# Nanobody variants against a bacterial DUF4440 domain-containing protein

A single lysine stood out in the site on this bacterial DUF4440 domain-containing protein, as its only positively charged residue. It lay on a mostly helical surface of alanines, leucines, and polar and acidic side chains, bordered by strands. The binder was a 119-residue nanobody (VHH). Every structure and binding outcome here was computed, and none came from an experiment.

Target sequence: MSPVAYLLPAALLIACLPAQASTPQTNPPQQCQTLTEAESRALFEQWNASLQTGDAAAVAKLYSDDAVLLPTVSKVPRLTPDERIDYFQHFLADRPSGTLDTLHLTPGCNKMTLAGLYTFDFAANGKQVPARYTFTYRWDGQAWLISHHHSSLLPQS

Starting nanobody: QVQLQESGGGLVQAGGSLRLSCAASGFISEKDYDGWYRQAPGKEREFVAFITYGGLAIYADSVKGRFTISRDNAKNTVYLQMNSLKPEDTAVYYCARFVKEDGKYYAYWGQGTQVTVSS

Structure prediction before any mutation:
Amino acid sequence: MSPVAYLLPAALLIACLPAQASTPQTNPPQQCQTLTEAESRALFEQWNASLQTGDAAAVAKLYSDDAVLLPTVSKVPRLTPDERIDYFQHFLADRPSGTLDTLHLTPGCNKMTLAGLYTFDFAANGKQVPARYTFTYRWDGQAWLISHHHSSLLPQS
Amino acid sequence: QVQLQESGGGLVQAGGSLRLSCAASGFISEKDYDGWYRQAPGKEREFVAFITYGGLAIYADSVKGRFTISRDNAKNTVYLQMNSLKPEDTAVYYCARFVKEDGKYYAYWGQGTQVTVSS
Repeated sequence: MSPVAYLLPAALLIACLPAQASTPQTNPPQQCQTLTEAESRALFEQWNASLQTGDAAAVAKLYSDDAVLLPTVSKVPRLTPDERIDYFQHFLADRPSGTLDTLHLTPGCNKMTLAGLYTFDFAANGKQVPARYTFTYRWDGQAWLISHHHSSLLPQS
Repeated sequence: QVQLQESGGGLVQAGGSLRLSCAASGFISEKDYDGWYRQAPGKEREFVAFITYGGLAIYADSVKGRFTISRDNAKNTVYLQMNSLKPEDTAVYYCARFVKEDGKYYAYWGQGTQVTVSS
């Protein structure tokens, strides 16, 4: 006379889920950085201020490492930091100062294109040079840098 | 006309900090730029930092990450915070304002303030 209660061990039903590969931990998608018109003008002013340093390397630091410079007064595109430093060493000799005459903005995701007319005044020789410009700025995660800069003389009529 | 007066220079040990101030007398315009230059004995004056009216800064490579330029437009004053100072930073520091008139920039300079960093 013994009631043997056999406690069956509760079988842990391990659901046979397929082995999931570890999903990469991703950060949330970053919002596109944008610029206002005022901020875009301030970036031109920063570039223009850098011309007053007398320091070609300081000007060149405003360009991304892979930036393309198509300068007004050279037939040779400047595709590396050293090539841009070389260009600005010559350009700065005449003490240039730029003024935006017109400004047209085309925004993009982490990008802003500035295009229009500007005029350079050269303090060393008193010359005034009207030109056309395109600056493309890109956000690199820390700063807005020039990724493309094209400058050409205004045509003679 | 703009007149500029620097202050805050002095003697400091390597690794120390100083804050330079540049008080301007005269009008400030949205087109003006402010900067700091320095000149060590026997050397040419060299660029240190610029700031635009909108607060965008440009630094020489030798000071980037250690120096911070700022401006207080209401006080017409520009600052240079200098951290982690090195003996190589020893120089007379000049503030400058670049004022645009008739398409050209004119530079106005202060008298300078001595910064000496002992090893």

Residues were numbered sequentially along each chain, without an antibody scheme. In the starting model, the binder's CDR2 loop lay across the target helices, CDR3 reached target strand residues G98 and T99, and framework D61 formed a salt bridge with the lysine, target K61. Each round made substitutions in the template, meaning the best design up to that point.

## 1. T52Q

T52Q replaced a CDR2 threonine that rested against target Q46. The variant was predicted to bind more loosely than the template and was set aside. It could not be placed reliably on the target, so its contacts were unknown. Glutamine may have been too long and flexible for a space that suited threonine.

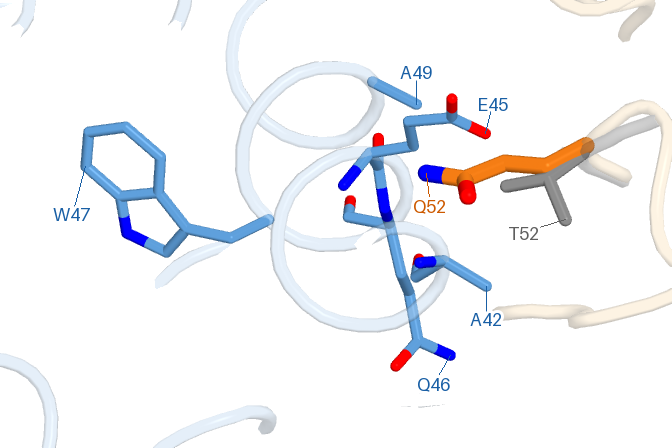
T52Q overlaid on the template's pose near target A42, E45, Q46 and A49, with the old side chain gray, the new one orange and target residues blue. Throughout, dashed lines are the polar contacts of just the one model drawn; a bond that most other predictions lack is treated as absent in the text.

## 2. L56G

L56G removed a CDR2 side chain that lay against target A42, L43 and Q46. The substitution weakened predicted binding, and the template stood. No dependable pose emerged. Glycine probably left this partly nonpolar patch uncovered and may also have loosened the loop.

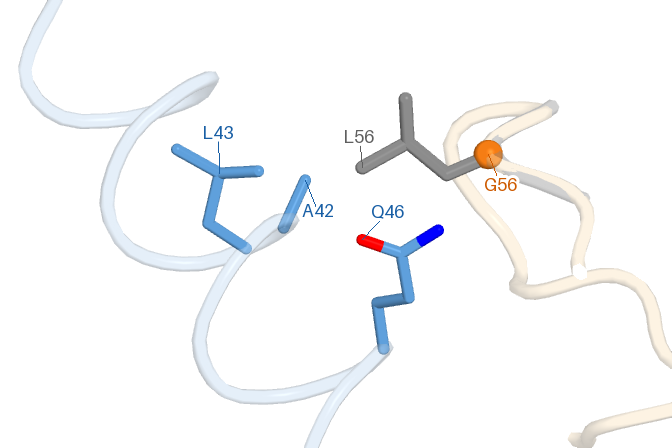
L56G overlaid on the template's pose, with target A42, L43 and Q46.

## 3. Y105S

Y105S exchanged a CDR3 tyrosine, which leaned on target Q52, for a small polar residue. It was computed to be about neutral for binding and was not kept.

S105 hydrogen-bonded to target N48 and, through its backbone, to target S97. The pose also shifted. Binder F47 moved from target T53 and A58 to Q46, binder F50 reached target E45, and binder Y33 left target A49. Binder E44 came near the similarly charged target D55. The gains and losses may have cancelled.

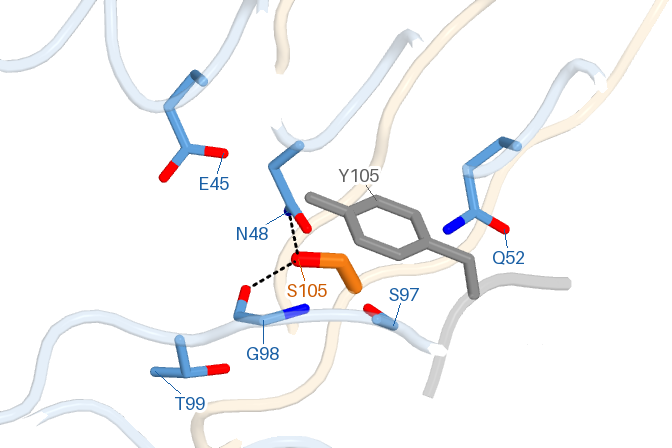
Y105S, with target N48, Q52 and S97 among the surrounding residues.

## 4. E30N + K100S + Y105M

This round combined E30N in CDR1 with K100S + Y105M in CDR3. E30 had no stable contact, K100 hydrogen-bonded to target T99 and the G98 backbone, and Y105 touched target Q52. Predicted binding went down, and the template was retained.

The modelled placement was too uncertain to read. Losing the lysine's bonds to the strand was a plausible cause, but the three effects could not be separated.

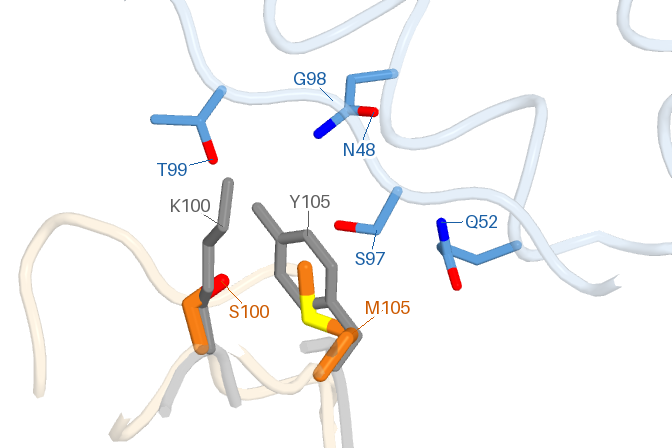
K100S + Y105M overlaid on the template's pose, with target N48, Q52, S97, G98 and T99.

## 5. E30I + F50W + Y105R

E30I + F50W + Y105R altered one residue in each CDR. E30 lacked a lasting partner, F50 covered target A49 and T53, and Y105 met target Q52. The variant's affinity was estimated to be lower than the template's, so it was dropped.

No credible pose was obtained. Tryptophan may have been too bulky to lie against the helix, although either of the other substitutions could have been responsible.

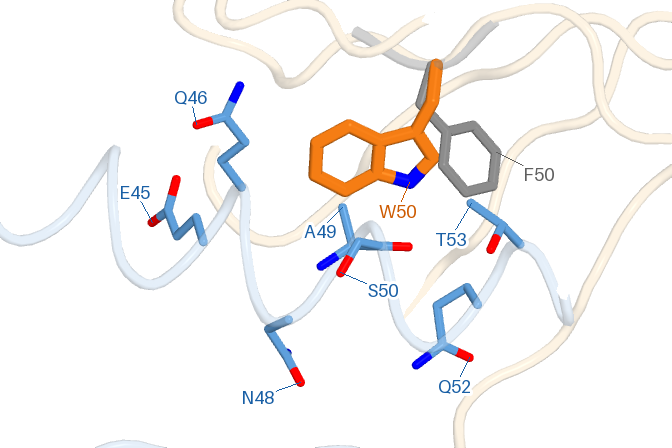
F50W overlaid on the template's pose, near target Q46, A49, S50 and T53.

## 6. I58N

I58N put an amide in place of a CDR2 isoleucine that sat among target Q46, S50, A58 and L62. With this substitution, predicted binding rose sharply, and the variant became the template.

N58 hydrogen-bonded to the backbone of target A58, and neighboring binder Y59 gained a backbone hydrogen bond to target K61. Asparagine is close to isoleucine in size but can donate and accept hydrogen bonds. It probably satisfied polar groups that the hydrocarbon side chain could only cover.

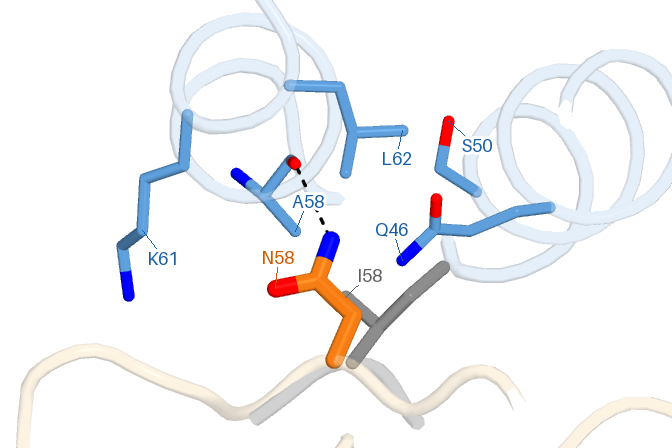
I58N, with target Q46, S50, A58, K61 and L62.

## 7. K31R + F50Y + Y59D

K31R + F50Y + Y59D changed CDR1 and CDR2. In the template, K31 grazed target E45, F50 lay over target Q46, A49, S50 and T53, and the Y59 backbone bonded to target K61. The variant was predicted to bind more tightly, and all three substitutions were carried forward.

R31 settled against target E45, while Y50 kept the same four neighbors. D59 preserved the backbone bond and added a salt bridge to target K61. Better charge pairing was a likely explanation, but this round alone could not credit any one substitution.

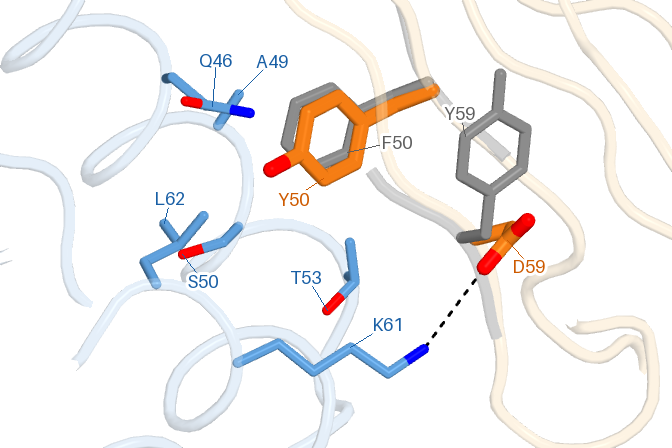
F50Y + Y59D, with target Q46, A49, S50, T53 and K61.

## 8. Y33L

Y33L replaced a CDR1 ring that rested on target A49 and Q52. It greatly weakened modelled binding and was discarded.

L33 still touched both residues, and binder F98 gained contact with target Q52, but binder R31 lost target E45. These modest changes did not explain the size of the drop. The flat ring may have supported the surrounding loop in a way that branched leucine could not.

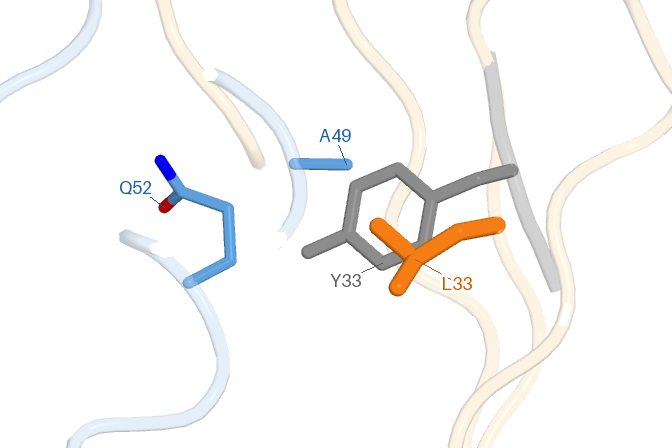
Y33L, with target A49 and Q52.

## 9. R31P

R31P placed proline in CDR1, where arginine had lain against target E45. It was predicted to be strongly unfavorable for binding, and the template kept R31.

The variant had no well-defined pose. Proline removed a positive charge beside an acidic residue, and it also restricts the backbone and lacks an amide hydrogen. Either the lost contact or a distorted loop could have contributed.

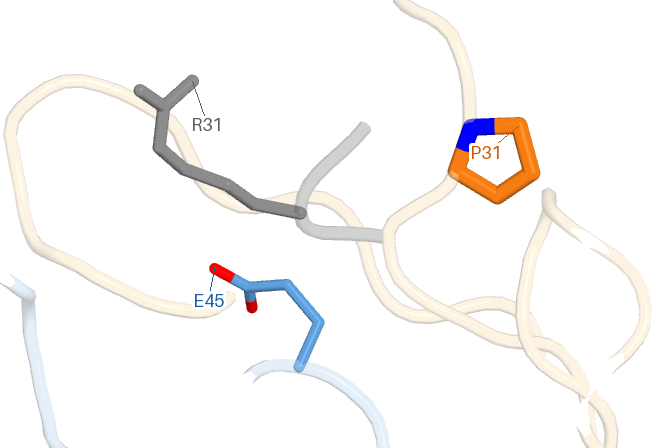
R31P overlaid on the template's pose, with target E45.

## 10. Y50F

Y50F removed the hydroxyl from the CDR2 ring covering target Q46, A49, S50 and T53, restoring the starting residue. Predicted binding went up, and this variant became the template.

F50 touched the same four residues, and binder N58 now also nestled against target A58. The hydroxyl may have cost energy to bury without a partner. The result suggested that the gain in round 7 had come from K31R, Y59D or both, despite F50Y.

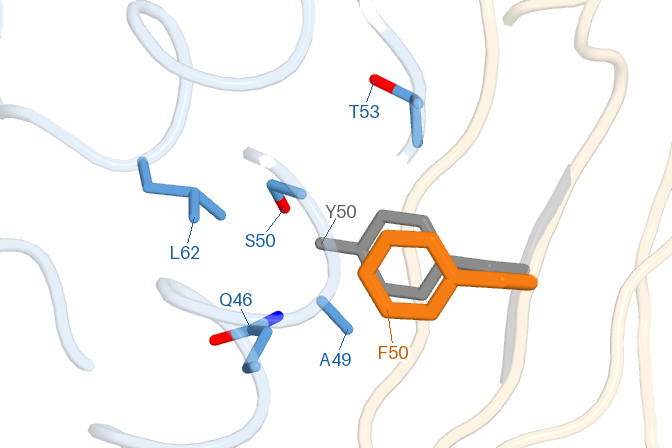
Y50F, with target Q46, A49, S50, T53 and L62.

## 11. Y33K + N58Y + Y105F

Y33K + N58Y + Y105F changed all three loops. Y33 touched target A49 and Q52, and Y105 touched target Q52 and S97. N58 lay against target A58 and hydrogen-bonded to its backbone and to target S50 and K61. Affinity was estimated to be far below that of the template, which stayed in place.

No trustworthy pose was available. The loss of the ring at binder position 33 and of the compact amide at 58 were both plausible causes, but no substitution was tested alone.

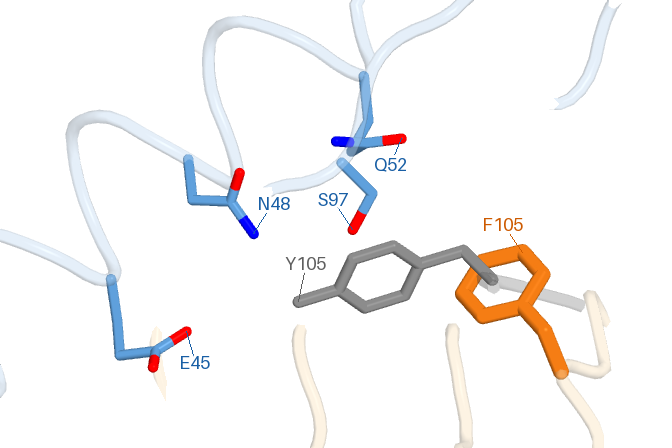
Y105F overlaid on the template's pose, with target E45, N48, Q52 and S97.

## 12. F50S

F50S shrank the CDR2 residue that spanned target Q46, A49, S50 and T53. With serine there, predicted binding fell steeply, so F50 was retained.

The model did not settle on a placement. Serine was probably too small and polar to cover this stretch of helix, where short target side chains left room for a broad ring.

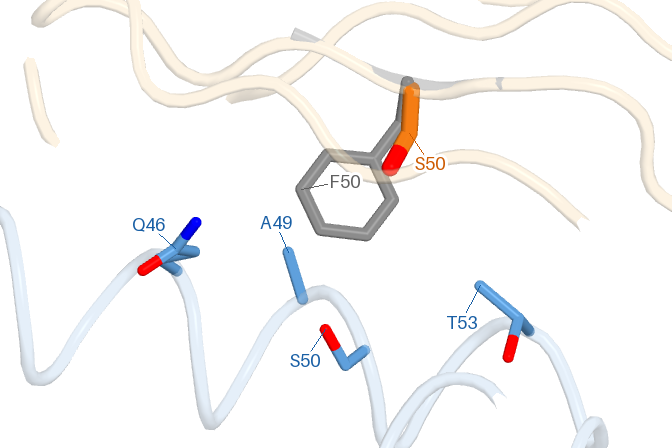
F50S overlaid on the template's pose, with target Q46, A49, S50 and T53.

## 13. D59L

D59L replaced the CDR2 aspartate that held target K61 by both a salt bridge and a backbone hydrogen bond. The variant was expected to bind far more loosely than the template and was not adopted.

L59 kept the backbone bond but lost the salt bridge, and no other contact changed. This pointed to the negative charge as an important contribution at this position.

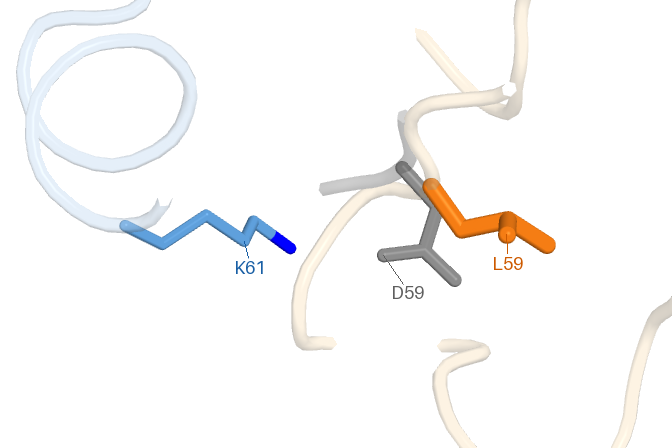
D59L, with target K61.

## 14. D102S

D102S removed a CDR3 charge that only brushed target D121. It left predicted binding essentially unchanged, and the template kept D102.

S102 made no persistent contact, and binder T52 lost its contact with target Q46. The two aspartates had probably been too loosely associated for relief of their repulsion to matter.

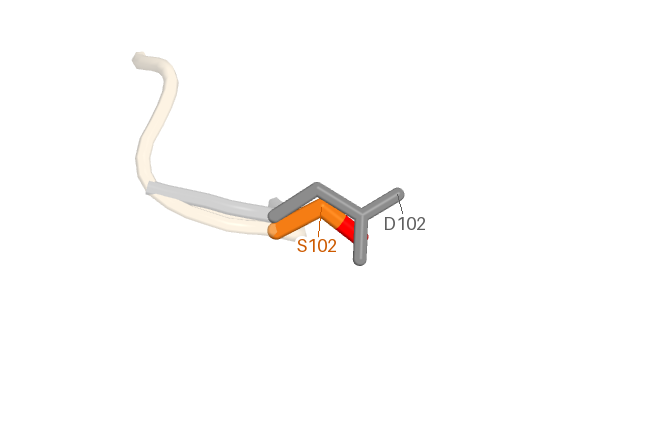
D102S, with no target residue close enough to be drawn.

## 15. Y105I

Y105I put a branched aliphatic residue in place of the CDR3 ring lying on target Q52 and S97. It was computed to be unfavorable for binding and was set aside.

I105 reached only target Q52. The backbone bond from binder G103 to target S97 disappeared, as did the packing of binder R31 and N58 against target E45 and A58, respectively. Loss of the hold on S97 may have mattered, since the serine tolerated in round 3 had bonded to it, though in a different template and pose.

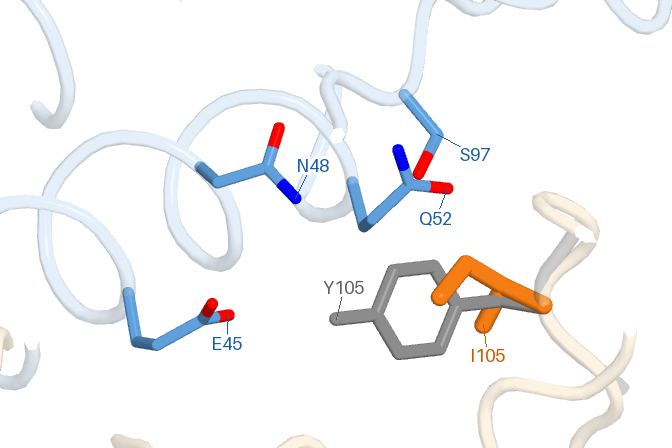
Y105I, with target E45, N48, Q52 and S97.

## 16. N58F

N58F introduced a nonpolar ring where the CDR2 asparagine hydrogen-bonded to target S50, K61 and the A58 backbone. Predicted binding dropped by a large margin, and N58 stayed.

F58 made none of those bonds and touched only target L62. Binder Y33 gained hydrogen bonds and packing with target E45, while binder R31 lost its contact there. As in round 6, position 58 appeared to depend more on hydrogen bonding than on hydrophobic bulk.

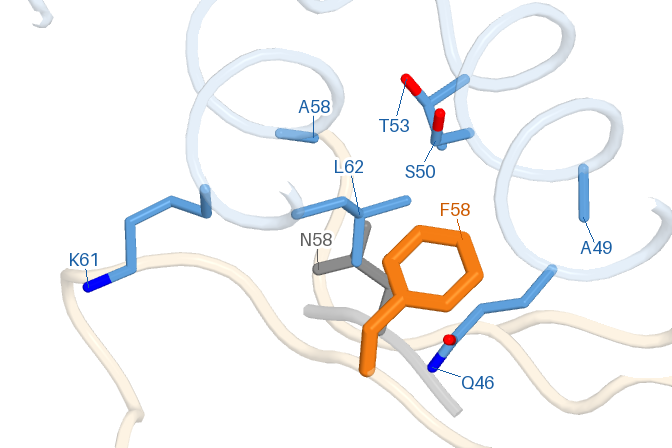
N58F, near target Q46, S50, A58, K61 and L62.

## 17. D102F

D102F placed a large ring at the CDR3 position that lightly touched target D121. The variant's affinity was estimated to be close to the template's, and it was not carried forward.

Like serine, phenylalanine found no stable partner. Similar outcomes for such different side chains suggested that this position lay outside the working interface.

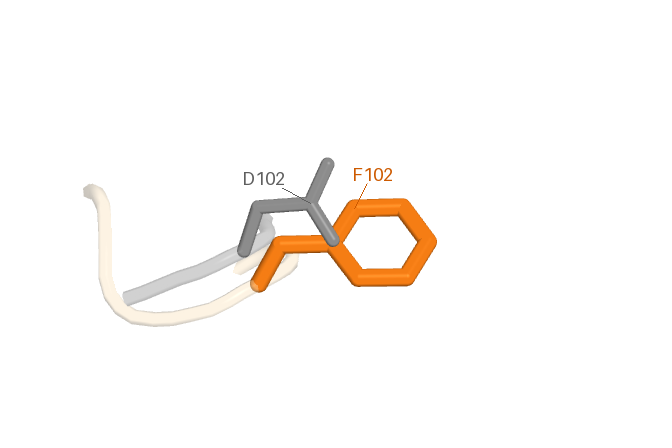
D102F, with no target residue near enough to appear.

## The best design and what the predictions favored

The best design was the template from round 10, which carried K31R + I58N + Y59D relative to the start. It was predicted to bind far better than the starting nanobody, and its interface was modelled with confidence.

Final nanobody: QVQLQESGGGLVQAGGSLRLSCAASGFISERDYDGWYRQAPGKEREFVAFITYGGLANDADSVKGRFTISRDNAKNTVYLQMNSLKPEDTAVYYCARFVKEDGKYYAYWGQGTQVTVSS

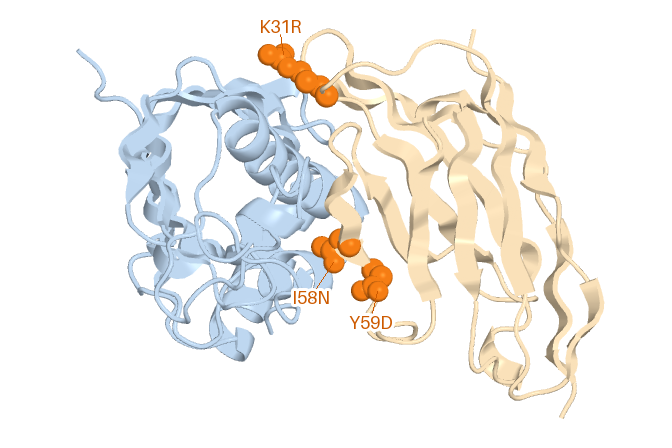
The whole final complex, with the target pale blue, the binder pale orange and the side chains that differ from the start as orange spheres.

The predictions favored an interface centered on CDR2, with nonpolar packing beside a polar network. Binder position 50 did best with phenylalanine over target Q46, A49, S50 and T53, supported by leucine at 56 and compact threonine at 52. Position 58 called for a small amide able to bond to target S50, K61 and the A58 backbone. Position 59 called for an acid, which joined binder D61 in pairing with target K61.

Around this core, the predictions favored tyrosine at binder position 33 against target A49 and Q52, and a CDR3 that held the target strand through K100, G103 and Y105. Binder R31 suited target E45, although neither its advantage over lysine nor the contribution of K100 was isolated. Binder position 102 tolerated both replacements tried.

The predictions argued against hydrophobic residues at binder positions 58 and 59, and against adding a hydroxyl to the ring at 50 or removing that ring. They also disfavored proline at 31, leucine at 33, glutamine at 52, glycine at 56 and isoleucine at 105.